Designing a minibinder for a bacterial SCP2 domain

A binder that covers oily side chains must fit them closely, while offering partners to any polar groups it cuts off from water. This site on an SCP2 domain-containing protein from Gammaproteobacteria poses both problems: its helices display largely hydrophobic residues, and a nearby loop exposes polar backbone.

Target sequence: MDITLLLNTWQEALKDRFRSGFLPIEDTIFQFQFEAQAEAPLFLTANQQAFALFPGTHQVPTLTLFVSDHATALRLLTGEEDGMTAFMAGSYRADGNIILSQLLLYVFQQPALLQTQEVID

The starting design, an 80-residue minibinder that meets the site with two helices: MSKSEKKLEKIFKDFWKELFKDVDKFVERNEELQEKVDDKDEKEVKKFYEENLKKLEIKYEKKEIEYLEKLKKELEKELQ

Here is the predicted structure of the unmutated complex.
Amino acid sequence: MDITLLLNTWQEALKDRFRSGFLPIEDTIFQFQFEAQAEAPLFLTANQQAFALFPGTHQVPTLTLFVSDHATALRLLTGEEDGMTAFMAGSYRADGNIILSQLLLYVFQQPALLQTQEVID
Amino acid sequence: MSKSEKKLEKIFKDFWKELFKDVDKFVERNEELQEKVDDKDEKEVKKFYEENLKKLEIKYEKKEIEYLEKLKKELEKELQ
């Protein structure tokens, strides 16, 4: 997939979902790396005001998520795929700040989804 | 699955389930506070957030070390 199209796809999927109230004041840099060889890396910066998407690999990310592919990463971010279930199944891995890696999964979820989410059965 | 693999799975699940639960509670408490405070005192809301995030970070500094030691010990048994 063309990198410009990829970034636009992510932007359109995430732009109306951004919730920043539980992020640090300083920029957090969420690096995404993908196991599928054709899936180009990208990173997301976010603070309490805004987020932005960039192609490639940041030199000093706050954390890195290793995910199978772009589509899976988007499903995790939007809450279409349950983060705990995916993590326990090995669908993604995180390196770096383990608290912020979990917080990322709430940043773009709908508030009602957060209220109904229970500990795994 | 082998006995050792089941034990590794339990160590993994116990740690991460607790972490996910604690982060869930942190997000919920932050949202509840934001609903209570309209324009009154954003500084106090931010202070509460920072203190609770720090508590969570401190808790998991210790628990992550303990978790990794448990995994290491169990893996050493498997290799012998």

All structures and outcomes here are predicted by computation, and none has been checked by experiment. Each round applies one or more swaps to the current lead, the best design so far.

1. What does V23F, in the binder's first helix, do? It makes a poorer predicted binder and is dropped. The ring meets the same target residues as the valine, Q102, L103 and Y106, while binder F26 loses target L103 and the hydrogen bond to Y106 passes from binder D24 to E31. The extra bulk probably unsettles its neighbors.

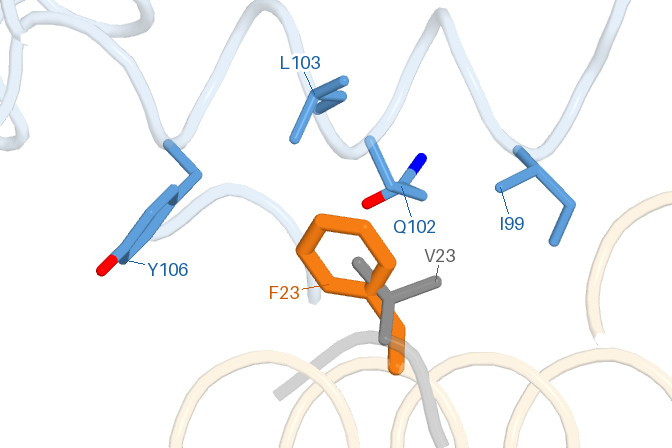
V23F beside target I99, Q102, L103 and Y106, with the old side chain gray, the new one orange and target residues blue. The close-ups each come from a single predicted structure, whose polar contacts are dashed; some don't hold up in repeat predictions, and the text doesn't count them.

2. How does L19F fare, one turn earlier? This variant is a poorer predicted binder, so the leucine stays. Phenylalanine reaches beyond target I98 to I99 and Q102, but binder F15 and W16 both lose I98. The ring seems to gain its contacts at their expense.

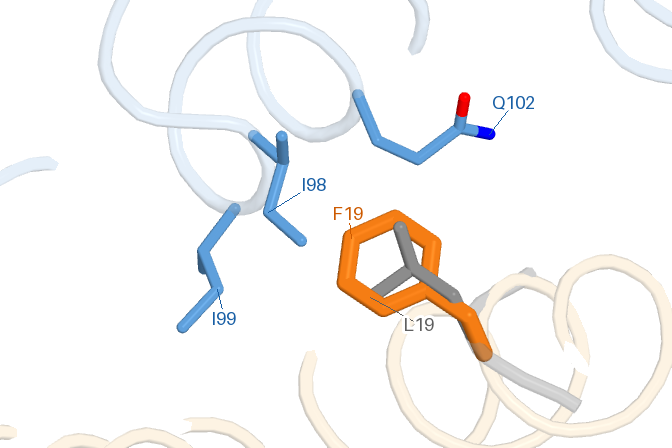
L19F with target I98, I99 and Q102.

3. What happens when F12H, V27I, K46S and L56D come together? The result is a far poorer predicted binder and is discarded. In the first helix, binder residue 12 trades target F87 for M84, and I27 adds target L103. In the second, S46 has no steady partner, and D56 sets a charge against target I99. Polar groups on oily surfaces are a plausible cause, though no swap is isolated.

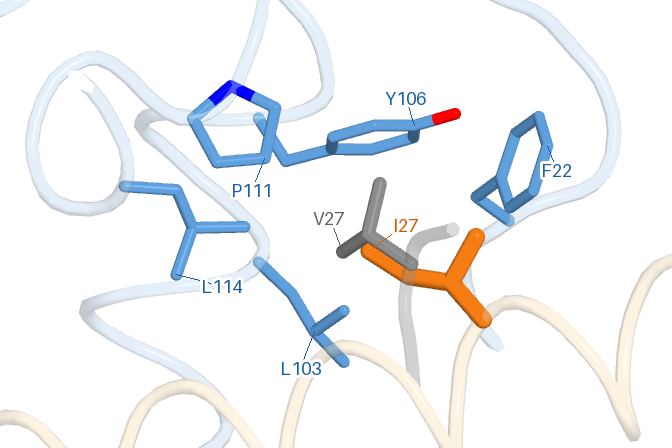
V27I among target F22, L103, Y106, P111 and L114.

4. Does reversing a first-helix charge with E31K matter? It gives a poorer predicted binder, leaving the current lead in place. A salt bridge to target R19 gives way to contact with target F22, the binder shifts, and its W16 and F20 lose target M88. Repulsion between the lysine and R19 may contribute.

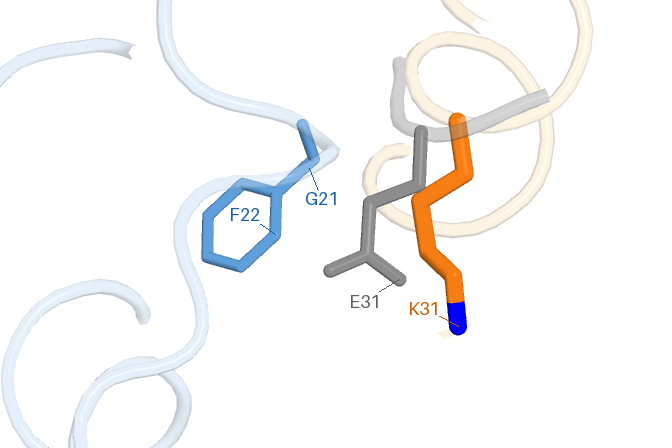
E31K near target G21 and F22, with the old binder overlaid on the new pose.

5. What comes of combining V27L, N30S, Y49L and E57R? A far poorer predicted binder emerges, and the swaps are dropped. Binder N30 and Y49 form hydrogen bonds to the target's loop backbone in the current lead, while V27 rests against target F22 and Y106, and binder E57 grazes target N97 and I99. The variant cannot be placed reliably, so its contacts offer no explanation.

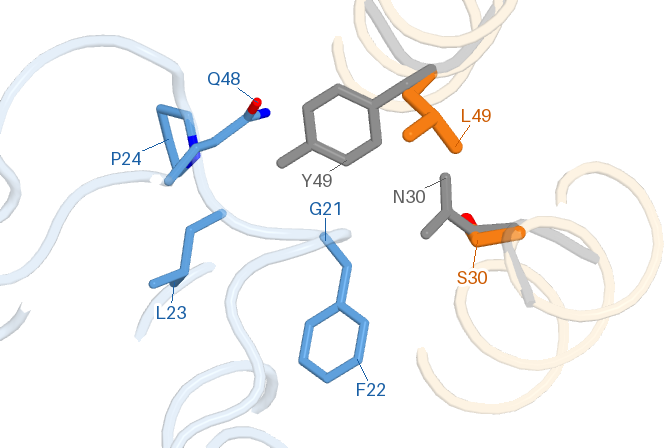
Y49L and N30S, overlaid on the earlier pose, with target G21, F22, L23, P24 and Q48.

6. What about Y49T alone, in the second helix? This is a better predicted binder and becomes the current lead. The tyrosine lies across target F22, L23 and P24, bonding to the backbone of the first two. Threonine keeps the F22 contact and bonds to the target's G21 backbone instead, while binder K13 gains target M88. A shorter side chain that retains a hydroxyl may let the helices settle more comfortably.

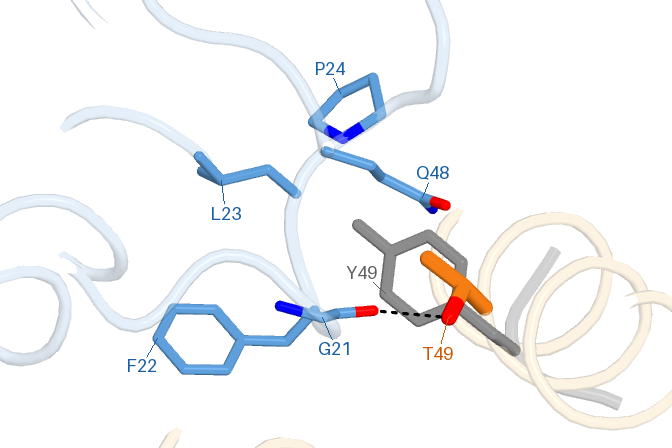
Y49T beside target G21, F22, L23, P24 and Q48.

7. How does the first helix respond to W16G? The variant is about as good a predicted binder, and is not adopted. Tryptophan covers target F87, M88 and I98, whereas glycine hardly reaches the surface. Binder F20 picks up target G83 and L105, which may compensate.

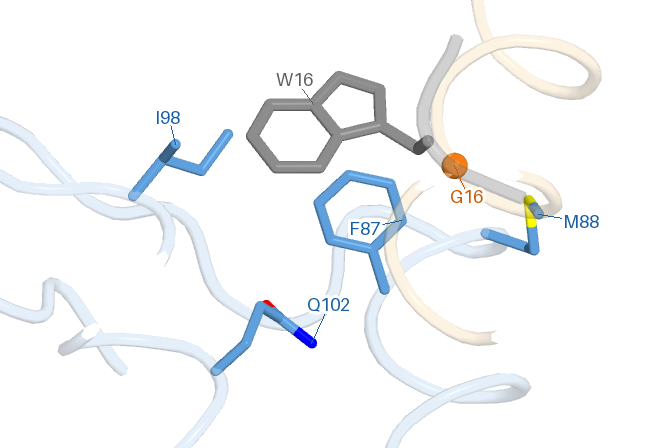
W16G with target F87, M88, I98 and Q102.

8. Where do F20Q, D24E, E50Q and E57M take the design? It becomes a better predicted binder, and all four carry forward. In the first helix, Q20 gives up phenylalanine's contacts with target M84, F87 and M88, while binder E24 preserves the hydrogen bond to target Y106. In the second, Q50 bonds to the backbone of target L23 as well as I25, and binder M57 settles against target N97, I99 and L100. An amide can both donate and accept hydrogen bonds, and methionine suits oily neighbors, so either could help, but the credit belongs to the group.

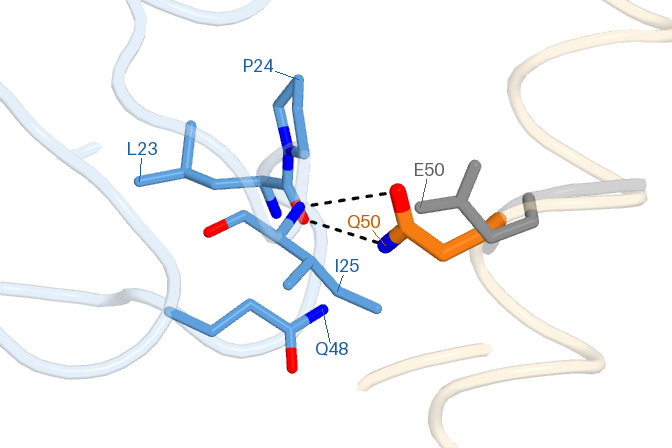
E50Q alongside target L23, P24, I25 and Q48.

9. Does shortening a second-helix acid with E61D change anything? It yields a comparable predicted binder, so E61 stays. Glutamate has no lasting partner and aspartate only brushes target N97, suggesting a peripheral position.

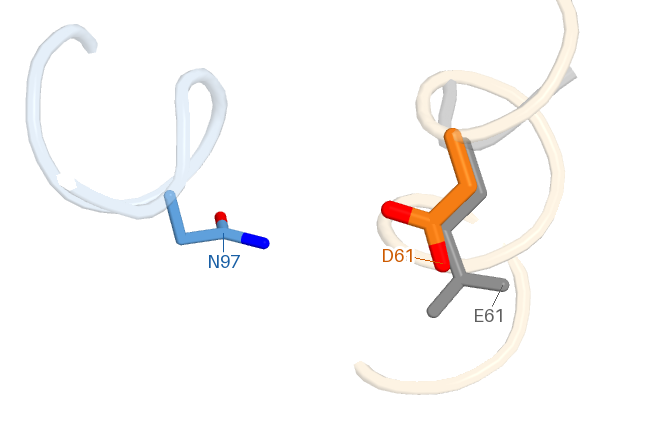
E61D near target N97.

10. What follows from E31A? The predicted binder is neither clearly better nor poorer, and the current lead stands. Alanine forfeits the salt bridge to target R19 and the contact with F22, while binder N30 gains a hydrogen bond to the target's G21 backbone. The bridge appears dispensable here, so the penalty in round 4 may owe more to the added positive charge.

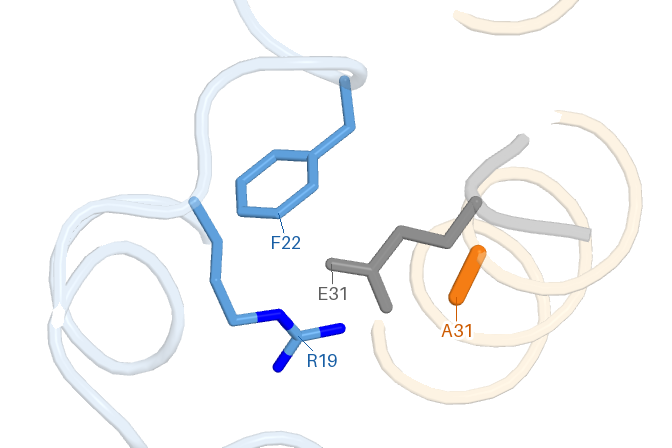
E31A with target R19 and F22.

11. How do L19F, Q20N, L56F and E64L work as a set? They produce a far poorer predicted binder and are discarded. In the current lead, binder L19, L56 and E64 gather around target I98 and I99, while binder Q20 makes only slight contact. Larger rings might crowd that patch, but the variant's position is too uncertain to tell.

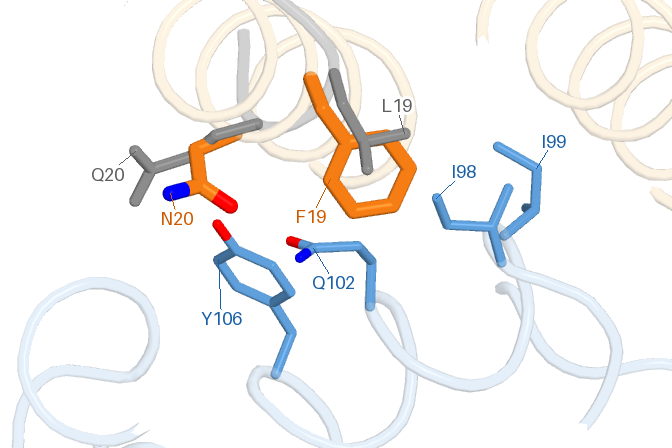
L19F and Q20N, overlaid on the earlier pose, with target I98, I99, Q102 and Y106.

12. Does V23F behave differently now that its neighbors have changed? This time it is a far poorer predicted binder, and valine remains. The ring adds target I99 and L103 to valine's Q102 and Y106, yet binder F26 again loses L103, and binder W16 loses target Q102. The repeat suggests that a ring here displaces useful packing.

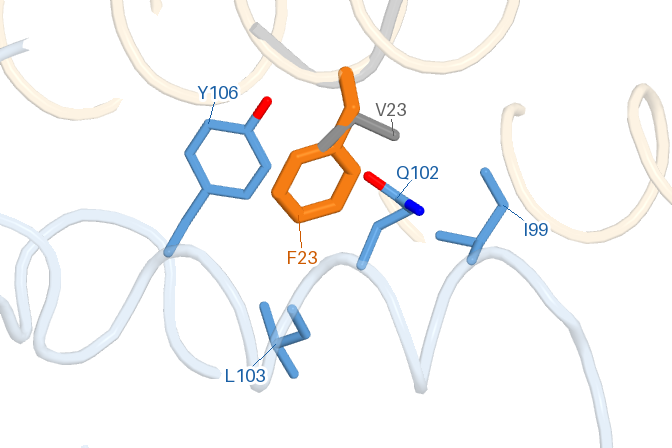
V23F against target I99, Q102, L103 and Y106.

13. What if V23F is accompanied by E9R, V27Y and L53I? The combination is a far poorer predicted binder and goes no further. It alters the binder's E9 contact with target M88 and its L53 contact with target P24, and replaces both valines beside target Y106 with rings. Crowding is plausible, although there is no dependable placement to confirm it.

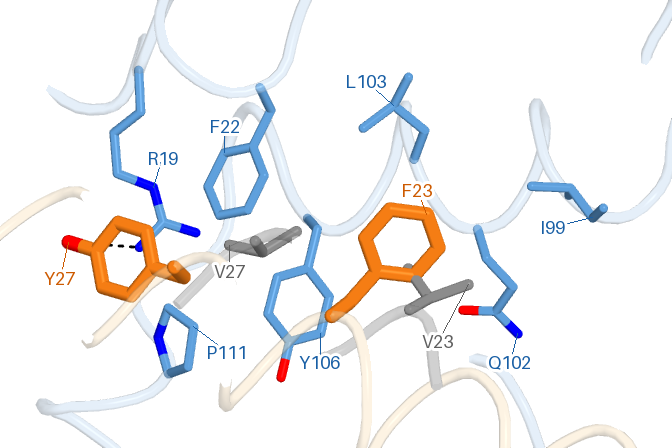
V23F and V27Y, overlaid on the earlier pose, with target R19, F22, I99, Q102, L103, Y106 and P111.

14. What does V27I do by itself? It leaves a similar predicted binder and is not retained. Isoleucine keeps target F22 and Y106 and also reaches L103. There seems to be room for another carbon, which points toward the other swaps as the trouble in round 3, although the current lead has since changed.

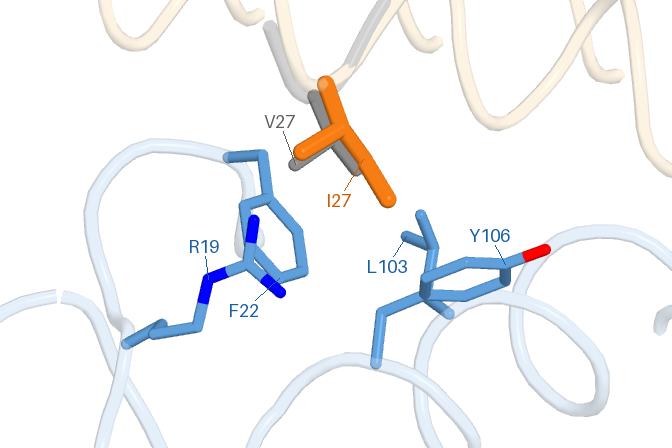
V27I with target R19, F22, L103 and Y106.

15. What is the effect of K46R in the second helix? The design is roughly level as a predicted binder, so lysine stays. Both long, positive side chains lean on target Q48, and they appear interchangeable.

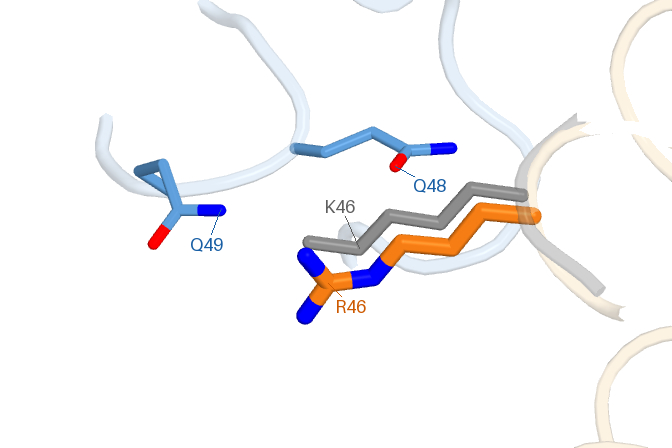
K46R beside target Q48 and Q49.

16. How does N30E fare, opposite the target's loop? It makes an essentially equivalent predicted binder, and the current lead is kept. Asparagine skims target G21, whereas glutamate rests against target F22 without evident benefit.

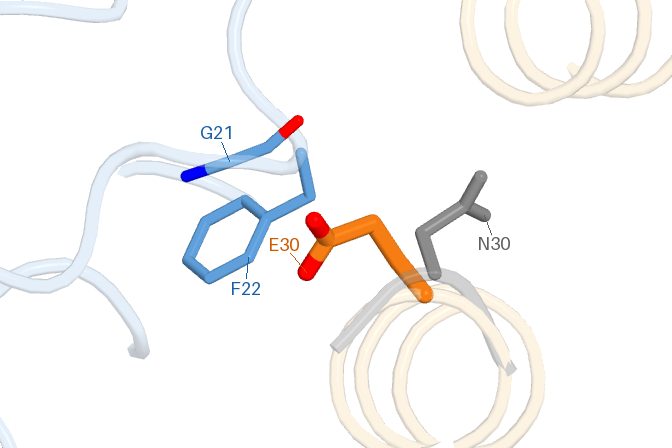
N30E near target G21 and F22.

The best design overall comes from round 8 and carries F20Q, D24E, Y49T, E50Q and E57M. It is a far better predicted binder than the start, with a confidently modelled interface.

Final sequence: MSKSEKKLEKIFKDFWKELQKDVEKFVERNEELQEKVDDKDEKEVKKFTQENLKKLMIKYEKKEIEYLEKLKKELEKELQ

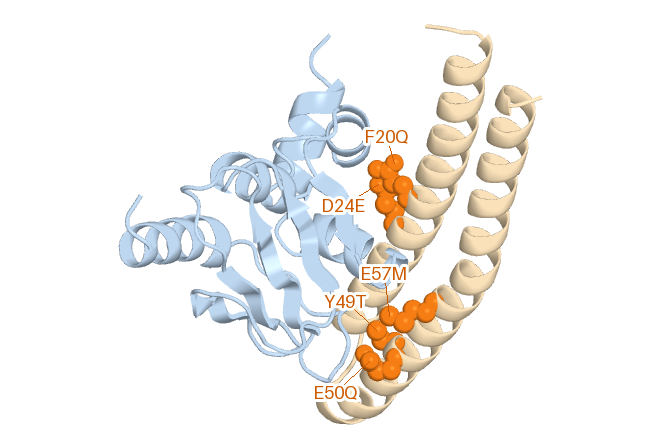
The final complex, with the target pale blue, the binder pale orange and side chains that differ from the start as orange spheres.

The predictions favor a binder that covers the target's helices with hydrophobic side chains. Binder F12 and W16 lie over target M84 and F87, although W16 is dispensable while binder F20 is present. Binder F15, L19, L56, M57 and Y60 surround target I98 and I99. Near target Y106, the preference is for compact branched residues, valine at binder position 23 and valine or isoleucine at 27, with an acid at 24 supplying a hydrogen bond.

Along the target's G21 to I25 loop, the predictions favor threonine over tyrosine at binder position 49. Binder Q50 supplies hydrogen bonds to the backbone there, though it, like M57, is supported only as part of a group. Binder positions 30, 46 and 61 tolerate the single swaps tried. The computed results argue against phenylalanine at 19 or 23, lysine at 31 and, less certainly, polar replacements at 12 and 56.